# Fitting a minibinder to a hydrogenase maturation protease

An aspartate stands out in this binding site, an acidic side chain on a strand flanked by largely hydrophobic surface. It belongs to the target, a hydrogenase maturation protease from Actinomycetes. All structures and binding effects described here are computed, and none is measured.

Target sequence: MADGVLVAGVGNLFLGDDGFGPEVVRQLLLAEDLPPRVRVVDYGIRGMHLAYDLLAGYEALVLVDAYPGDGPPGRLTLLEVGAEHLGTGEFDAHGMNPASMLANLDQLGGTLPVTYIVGCTPAGVEEGIGLSEAVAAAVPHAVDAVRTLVRRLVPAEPAEPRSS

Starting binder sequence: QIEVIKIRTAKNAEKFLKPFYKYYGLKSPKDVEEMFLKNSGFSFTAFILLIIYLARKGLEKRKQ

The two are predicted to dock like this:
């Protein structure tokens, strides 16, 4: 079981504003001011790697992603999703049509930790590298939001354990 | 400034899945799977919300 918080940037750099997550993560890594128990990873489009990493049993996930919502391009939306214990095969047993990633996670008996989603409404996800003006302007605010979230999620530095 | 919205029920999760479905012209969870398999504009947030929706929907049926 992993100890701490996973901050995951996701998205396709070649689809315009879908590069939002990777860009936020890149800036977080450059800042070098995150608590020690926070792991920051740019997953890009590697959803299966993220799904497998979640099997390690992190205390929390902070997911940074371009996600359509109500409001103008560049609007940030923060969602809190509670922890969920995934049962082996339960999604398939209910006659639903889950995505292959969900079916794999369910079959492996993983746990979805409490998850915070830092979402940004895209202006466009057409082929092309680079963020729109509105989404680019949101990146510093998303970085600050992730910092605020992880500081709340990571308890005060634990007392240094004695070797024994 | 930025308010954190808590997703506690299948209905709450569905509320945030609907804009994703509208934006990409999707009609069902199956369409999300096809989008993932084609590696075209995949959104991990949609998968997370779908996980919660299905799990909460399953729990609601079991409590009957």
């Amino acid at each position: 079981m992993a100890d701490g918080v996973l901050v995951a940037g996701v998205g396709n750099l070649f689809l315009g504003d879908d590069g939002f997550g990777p860009e936020v993560v890149r800036q977080l890594l450059l800042a070098e001011d995150l608590p020690p128990r926070v792991r920051v990873v740019d997953y890009g489009i590697r959803g299966m790697h993220l799904a497998y990493d979640l099997l390690a049993g992190y205390e929390a996930l902070v997911l940074v992603d371009a996600y359509p919502g109500d409001g103008p391009p560049g609007r940030l939306t923060l969602l809190e999703v509670g922890a969920e214990h995934l049962g082996t095969g339960e999604f398939d047993a209910h006659g639903m049509n889950p995505a292959s990633m969900l079916a794999n996670l369910d079959q492996l008996g993983g746990t979805l930790p409490v998850t915070y989603i830092v979402g940004c409404t895209p202006a466009g996800v057409e082929e092309g590298i680079g963020l729109s003006e509105a989404v680019a302007a949101a990146v510093p605010h998303a970085v600050d939001a992730v910092r605020t979230l992880v500081r709340r999620l990571v308890p005060a530095e634990p007392a240094e354990p004695r070797s024994s | 400034q930025i308010e954190v919205i808590k997703i506690r029920t299948a209905k709450n999760a569905e509320k945030f899945l609907k804009p994703f479905y509208k934006y990409y012209g999707l009609k069902s969870p199956k369409d999300v799977e096809e989008m993932f398999l084609k590696n075209s504009g995949f959104s991990f947030t949609a998968f997370i919300l779908l996980i919660i929706y299905l799990a909460r929907k399953g729990l609601e049926k079991r409590k009957q």

The 64-residue binder has one strand and three helices. Its strand pairs with target Leu78 and Glu80, its first helix lies against target Tyr67 and Pro68, and its second meets target Met48 and Met101. The third places binder Phe44 and Thr45 near that aspartate, target Asp65.

Every mutation is made in the template, meaning the best binder so far. Only a mutant predicted to be better replaces it.

## 1. Ala46 to Leu

What does Ala46 to Leu do in the third helix?

Prediction: It is expected to be harmless, and the template stays. Neither side chain makes steady contact with the target, so the added carbons seem to have little to grip.

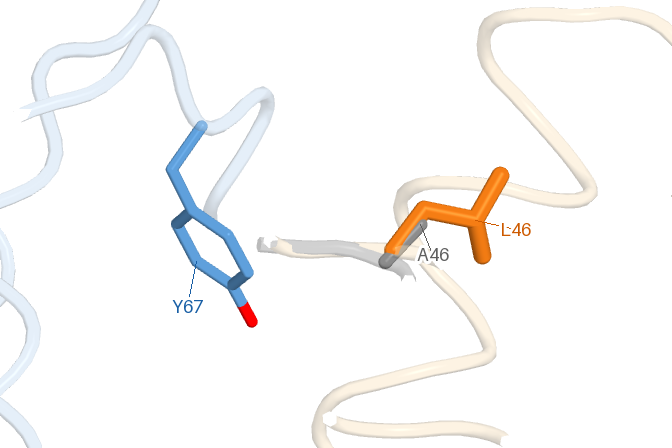
Ala46 to Leu near target Tyr67, with the old side chain gray, the new one orange and the target's residues blue. These views use one predicted model apiece and draw its polar contacts as dashes; the text counts only contacts that most of the models share.

## 2. Phe44 to Val, Ala46 to Lys

How does the third helix take Phe44 to Val with Ala46 to Lys?

Prediction: The pair is predicted to impair binding severely. Phe44 normally nestles against target Val10, Gly47, Leu50 and Leu63, whereas the mutant cannot be placed reliably. Valine may be too short for this pocket, though the lysine could contribute.

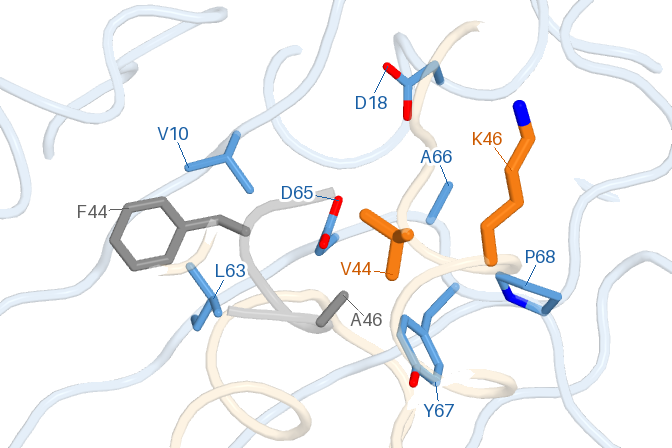
Phe44 to Val and Ala46 to Lys, laid onto the template's pose near target Val10, Leu63, Asp65 and Tyr67.

## 3. Leu50 to Phe

What follows from Leu50 to Phe, midway along the binder's third helix?

Prediction: By the model, this mutant is probably less likely to bind. Leucine rests on target Leu102, while phenylalanine only grazes target Leu105. The binder shifts and its Arg62 loses a salt bridge to target Glu90, suggesting that the ring fits awkwardly.

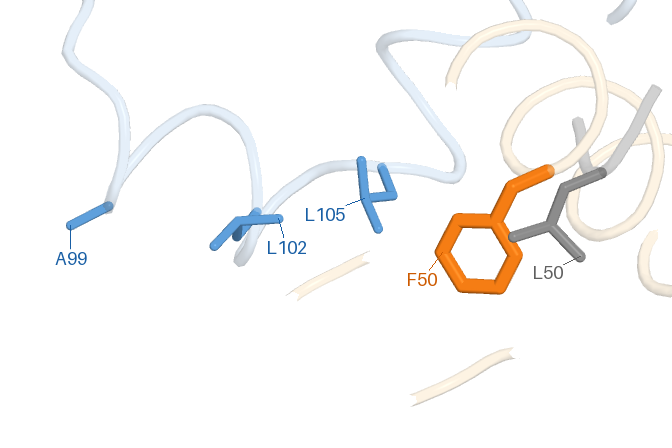
Leu50 to Phe beside target Ala99, Leu102 and Leu105.

## 4. Phe16 to Tyr, Lys61 to Asn

What comes of Phe16 to Tyr in the first helix, with Lys61 to Asn in the third?

Prediction: Together they are predicted to improve binding, and both enter the template. Either ring at position 16 touches target Leu79, with a backbone hydrogen bond to target Tyr67. Position 61 has no steady partner before or after, so the contacts leave the gain unexplained.

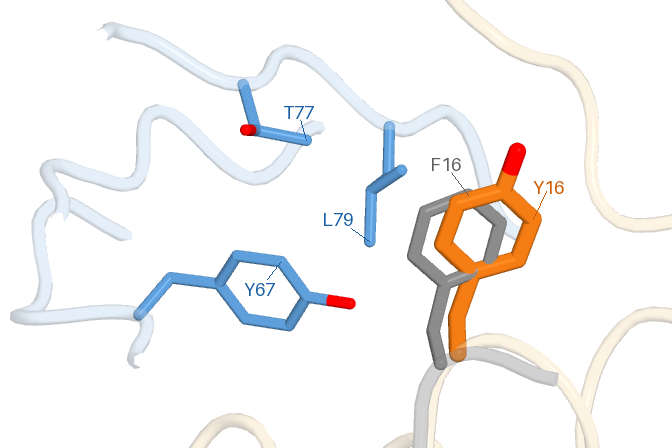
Phe16 to Tyr beside target Tyr67, Thr77 and Leu79.

## 5. Leu49 to Pro, Ile52 to Trp

How do Leu49 to Pro and Ile52 to Trp fare in the third helix?

Prediction: Modelled binding diminishes sharply. In the template, Leu49 brushes target Val81, and Ile52 sits against target Val81 and Glu84. The mutant finds no dependable pose. Proline may disrupt the helix, tryptophan may crowd the interface, or both.

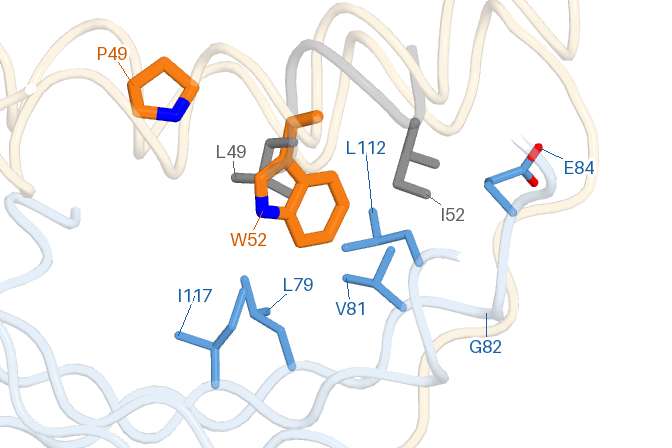
Leu49 to Pro and Ile52 to Trp, laid onto the template's pose near target Leu79, Val81 and Glu84.

## 6. Ile51 to Trp

What happens with Ile51 to Trp, also in the third helix?

Prediction: The mutation is predicted to be harmful. Tryptophan keeps isoleucine's contact with target Leu102 and adds target Leu86 and Leu112, while contacts rearrange at distant binder Ile2 and Val4. Accommodating the bulk may cost more than the extra packing returns.

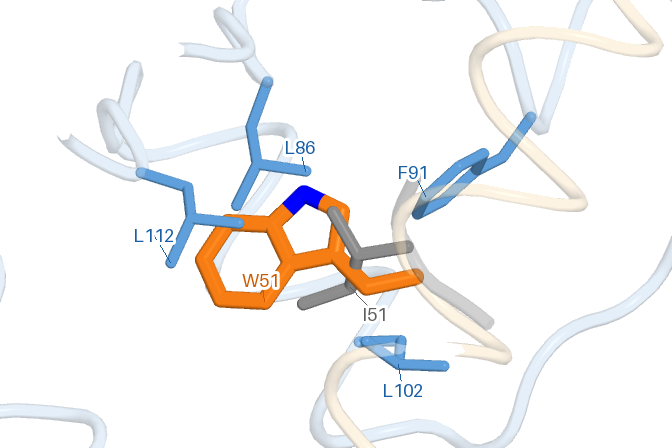
Ile51 to Trp among target Leu86, Phe91, Leu102 and Leu112.

## 7. Ile7 to Lys, Ser40 to Thr

What about Ile7 to Lys in the strand, with Ser40 to Thr in the loop before the third helix?

Prediction: The model makes this mutant far less likely to bind. Ile7 covers target Leu79 and Val81 and pairs its backbone with target Glu80; the mutant has no convincing placement. A charge on that greasy patch is a plausible cause, though the mutations are not separated.

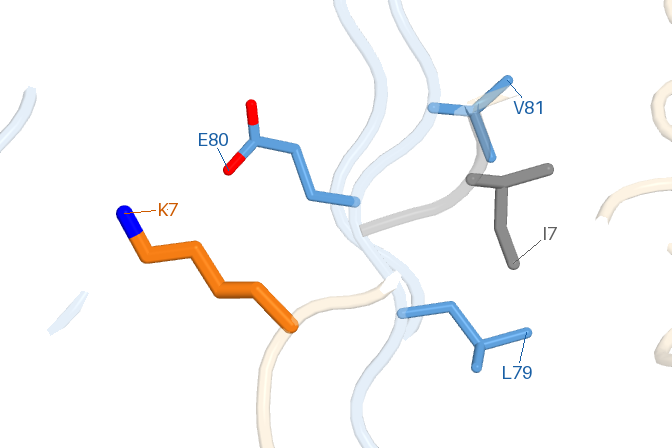
Ile7 to Lys, laid onto the template's pose beside target Leu79, Glu80 and Val81.

## 8. Phe44 to Leu, Thr45 to Trp

What do Phe44 to Leu and Thr45 to Trp do early in the third helix?

Prediction: They are predicted to be very harmful. Of Phe44's partners, leucine keeps only target Val10. Thr45 hydrogen-bonds to target Asp65 through both backbone and side chain, whereas tryptophan hardly meets it, and the pose moves. A small hydroxyl side chain likely suits the carboxylate better, but either loss could matter.

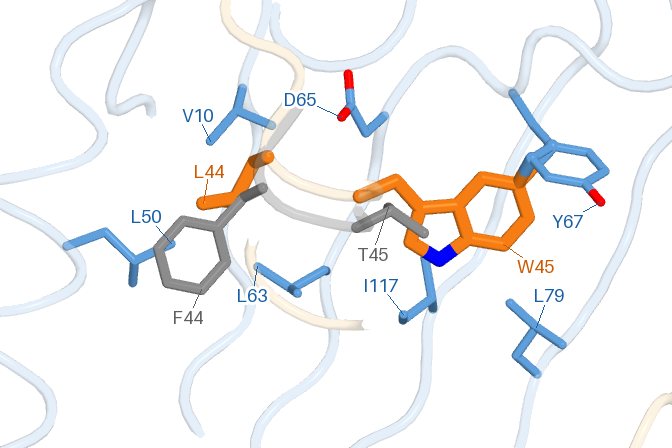
Phe44 to Leu and Thr45 to Trp near target Val10, Leu63, Asp65 and Ile117.

## 9. Glu33 to Asp, Phe44 to Ile

How does Glu33 to Asp, in the second helix, combine with Phe44 to Ile?

Prediction: Binding is expected to be greatly impaired. In a shifted pose, isoleucine reaches target Val10, Ile45, Gly47 and Leu63 but misses target Leu50, Ala51 and Leu54. Position 33 trades hydrogen bonds with target Ser100, Met101 and Leu102 for bonding to target Asn97. Both mutations may share the blame.

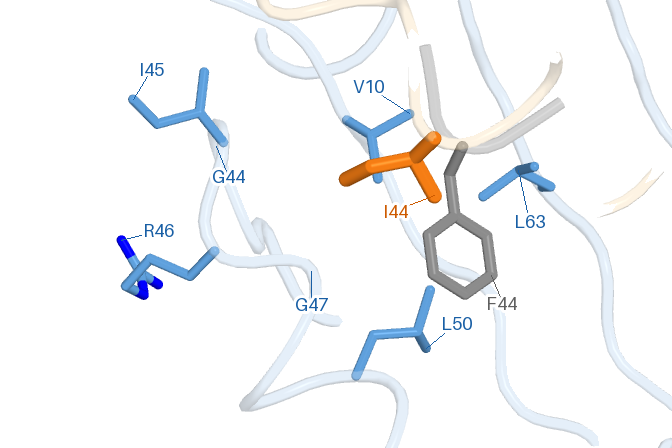
Phe44 to Ile among target Val10, Ile45, Gly47, Leu50 and Leu63.

## 10. Tyr16 to Ala, Ile48 to Leu

What results from Tyr16 to Ala in the first helix and Ile48 to Leu in the third?

Prediction: The pair is predicted to boost binding, and this mutant becomes the template. Alanine gives up target Leu79 but keeps the backbone bond to target Tyr67, and position 48 still touches target Leu112. Binder Glu3 gains a backbone hydrogen bond with target Leu76, so longer strand pairing may explain the benefit, though neither mutation can claim it alone.

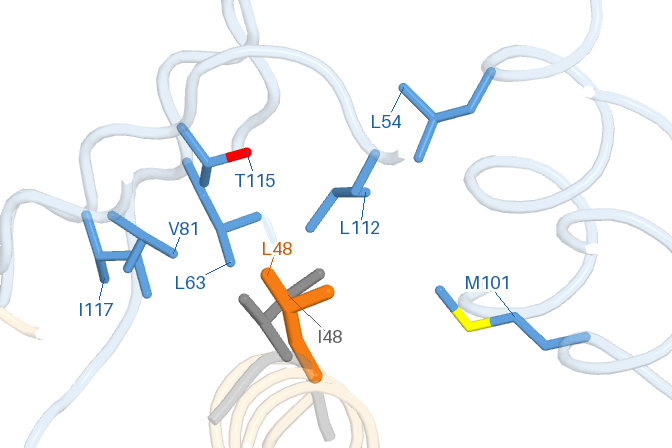
Ile48 to Leu near target Leu54, Leu63, Leu112 and Ile117.

## 11. Asn39 to Arg, Gly58 to Lys

What is the effect of adding positive charges, Asn39 to Arg in the loop and Gly58 to Lys in the third helix?

Prediction: Computed binding is about the same, so neither is kept. Arginine loses asparagine's faint contact with target Ile45 through Met48. Position 58, formerly skimming target Glu90, forms a salt bridge with target Asp106. Packing lost at binder Ile51 and Ala55 as the pose shifts may offset it.

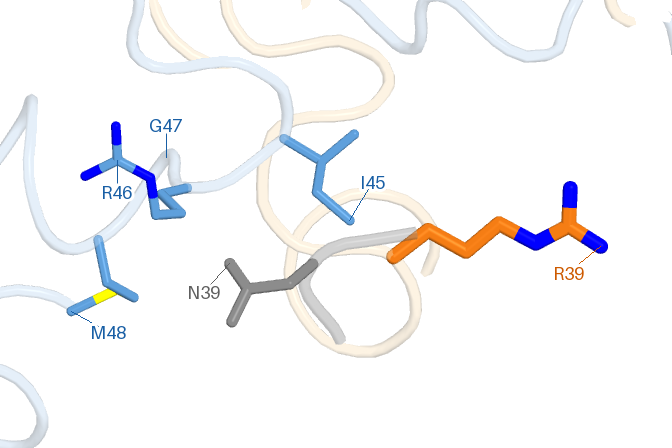
Asn39 to Arg near target Ile45, Arg46, Gly47 and Met48.

## 12. Glu33 to Asp, Phe36 to Arg

How does the second helix respond to Glu33 to Asp with Phe36 to Arg?

Prediction: This mutant is less likely to bind, by the model. Phe36 lies against target Gly47, Met48 and Met101, while arginine merely brushes target Asn97. Position 33 leaves target Met96 to hydrogen-bond with the backbone of that asparagine. Lost aromatic packing may matter, but so may the aspartate.

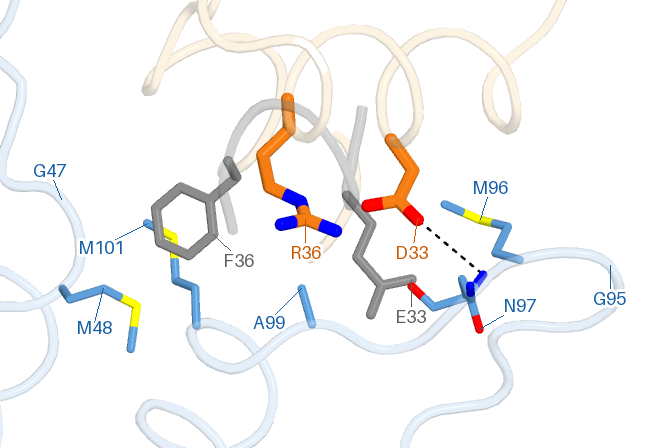
Glu33 to Asp and Phe36 to Arg near target Met48, Met96, Asn97 and Met101.

## 13. Glu33 to Gln, Arg62 to Lys

What follows from Glu33 to Gln, with Arg62 to Lys at the third helix's end?

Prediction: The mutations are predicted to be harmless, and the template stands. Glutamine still rests on target Met96, suggesting that the negative charge is dispensable. Arg62 scarcely reaches target Thr88; lysine forms a salt bridge with target Glu90, but binder Arg56 loses its own to target Glu84.

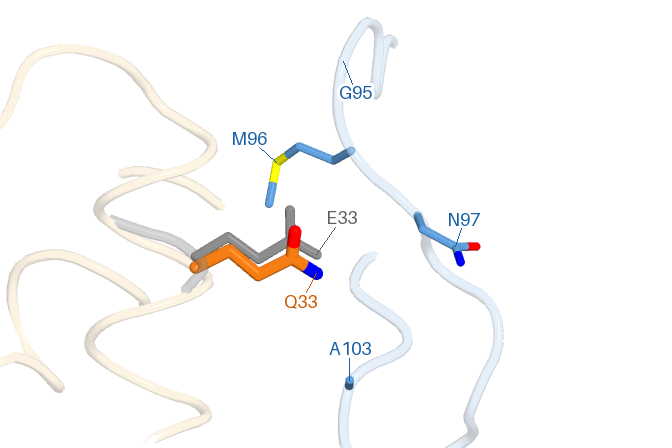
Glu33 to Gln beside target Gly95, Met96 and Asn97.

## 14. Gly41 to Tyr, Arg56 to Lys

What do Gly41 to Tyr in the loop and Arg56 to Lys in the third helix bring?

Prediction: Expected binding hardly changes, and neither is carried forward. Tyrosine settles against target Ile45, which glycine only skims, and lysine preserves the salt bridge to target Glu84. The loop seems to have room for a ring without needing one.

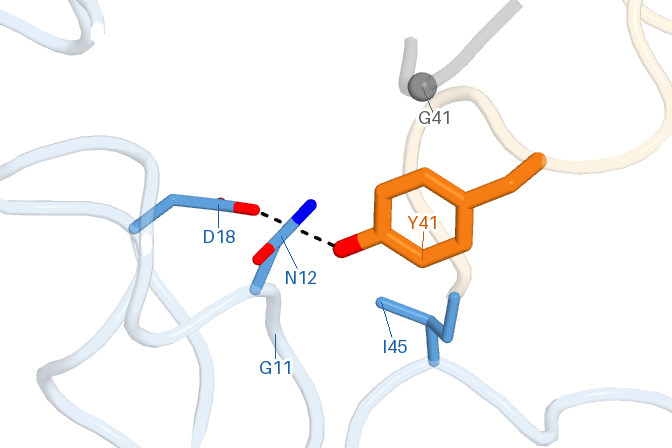
Gly41 to Tyr near target Asn12, Asp18 and Ile45, with the template laid onto the new pose.

## 15. Ile2 to Trp, Ile7 to Phe

How do Ile2 to Trp, just before the strand, and Ile7 to Phe, within it, fare?

Prediction: They are predicted to diminish binding greatly. Tryptophan retains target Leu76, Thr77 and Leu78 and adds target Val118 and Ala145. Phenylalanine retains target Glu80 and Val81 and adds target Leu79. Binder Val4 and Ala55 lose some packing, perhaps through crowding, but the contacts poorly explain so large a drop.

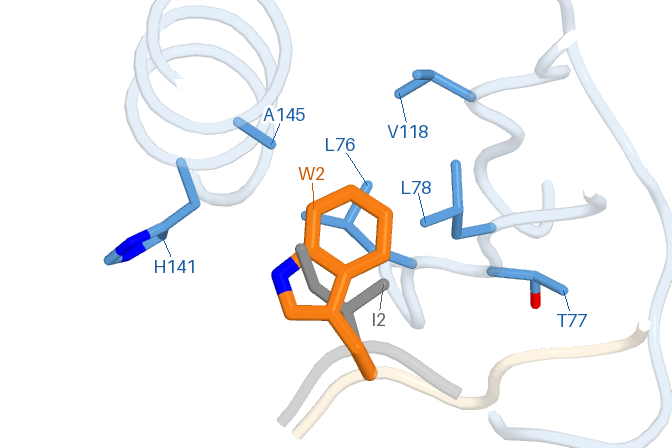
Ile2 to Trp among target Leu76, Leu78, Val118 and Ala145.

## 16. Glu33 to Asp

What does Glu33 to Asp do on its own?

Prediction: It is predicted to be very harmful. The shorter side chain leaves target Met96 and only grazes target Phe91. The binder shifts, losing contacts at its Phe36, Leu48 and Ala55. Since the charge is unchanged, shorter reach or aspartate's weaker helix preference may be responsible. This mutation could also account for the outcomes of mutants 9 and 12.

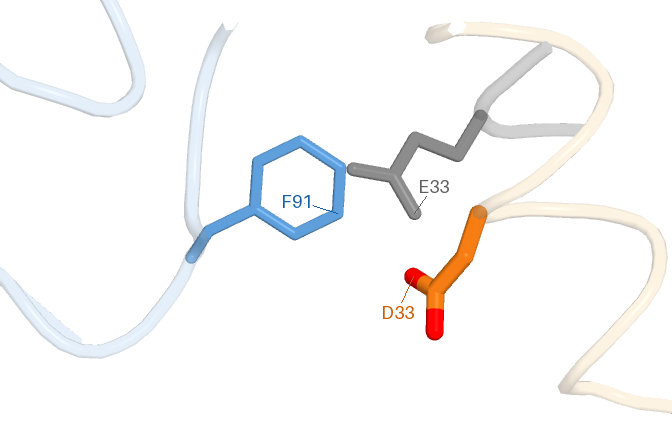
Glu33 to Asp near target Phe91, with the template laid onto the new pose.

## 17. Ala16 to Leu, Leu37 to Lys

What comes of Ala16 to Leu in the first helix with Leu37 to Lys in the second?

Prediction: The model expects impaired binding. Leu16 keeps the backbone bond to target Tyr67 and regains target Leu79. Lys37 lightly touches target Asn97, where leucine had no steady partner. Binder Ala55 loses target Glu84, but the contacts point to no clear culprit.

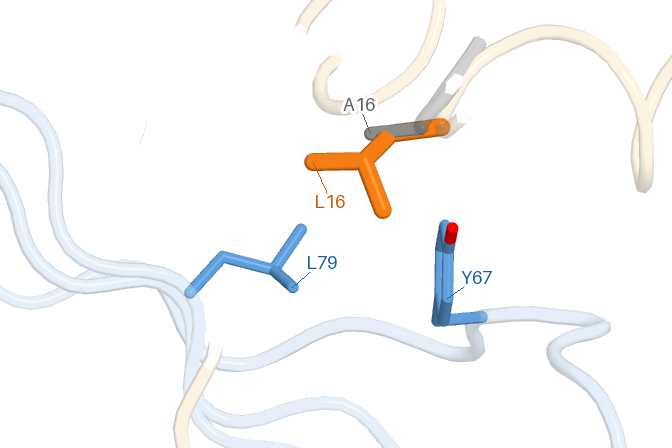
Ala16 to Leu beside target Tyr67 and Leu79.

## 18. Glu33 to Leu

How does Glu33 to Leu fare in the second helix?

Prediction: It is predicted to be helpful and joins the template. Position 33 moves from target Met96 to target Leu105. Binder Ile51 exchanges target Leu102 for Leu105 and Leu108, and binder Phe47 also reaches target Leu108. A nonpolar side chain appears to complete a hydrophobic cluster along this target helix.

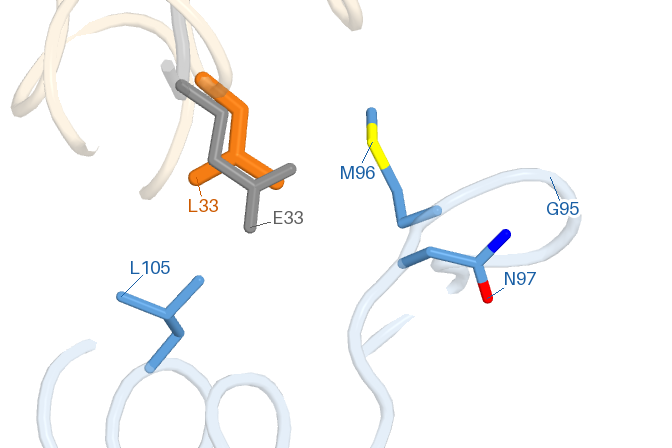
Glu33 to Leu near target Met96, Asn97 and Leu105.

## 19. Ser40 to Pro, Arg56 to Phe

What happens with Ser40 to Pro in the loop and Arg56 to Phe in the third helix?

Prediction: This mutant is more likely to bind, by the model, and both mutations are kept. Proline only brushes target Ile45, giving up serine's hydrogen bond there and its packing with target Gly47 and Met48. Phenylalanine loses arginine's hydrogen bond to target Gly82 but stays against target His85, and binder Leu49 gains target Ile117. A stiffer loop or aromatic packing may outweigh the lost bonds.

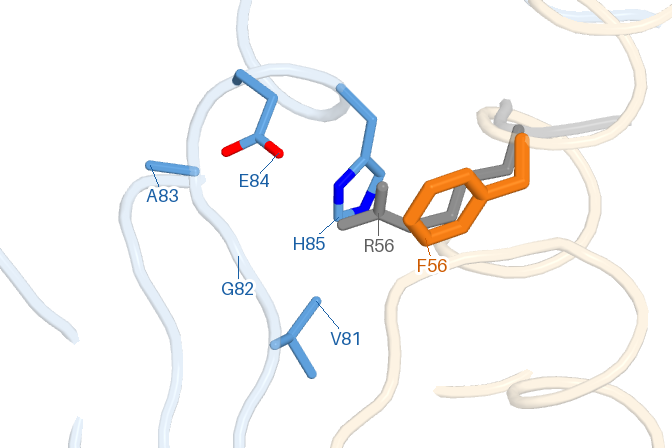
Arg56 to Phe beside target Gly82, Glu84 and His85.

## What this target wants from a binder

Mutant 19 is the best overall, with a confidently modelled interface and far better predicted binding than the start. It differs from the start at Ala16, Leu33, Pro40, Leu48, Phe56 and Asn61.

Final binder sequence: QIEVIKIRTAKNAEKALKPFYKYYGLKSPKDVLEMFLKNPGFSFTAFLLLIIYLAFKGLENRKQ

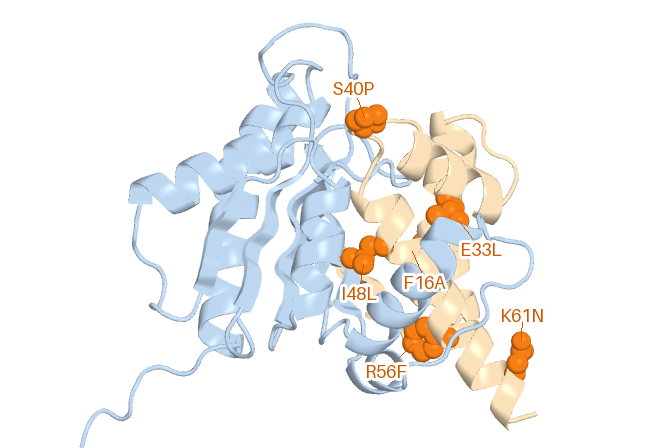
The final complex, with the target pale blue, the binder pale orange and side chains that differ from the start as orange spheres.

At the core, the predictions favor phenylalanine at binder position 44, filling the pocket around target Val10, Leu50 and Leu63, and threonine at 45, hydrogen-bonded to target Asp65. They favor a strand paired with target Leu76 through Glu80, with isoleucines at binder positions 2 and 7. These preferences are inferred from contacts and paired mutations.

Around the core, they favor aliphatic side chains at binder positions 48 to 52, with Phe36 against target Met48. The clearest single gain is leucine at binder position 33, which joins Phe47 and Ile51 on target Leu105. Binder position 16 keeps its backbone bond without a large side chain, and Pro40 and Phe56 are favored as a pair.

The predictions disfavor aspartate at binder position 33, tryptophan at 51 and probably phenylalanine at 50. Paired mutations also argue against smaller residues at 44, positive charge at 7, proline at 49 and bulky rings at 2, 7, 45 or 52. Overall, they favor well-fitted hydrophobic side chains and backbone pairing over extra bulk or new salt bridges.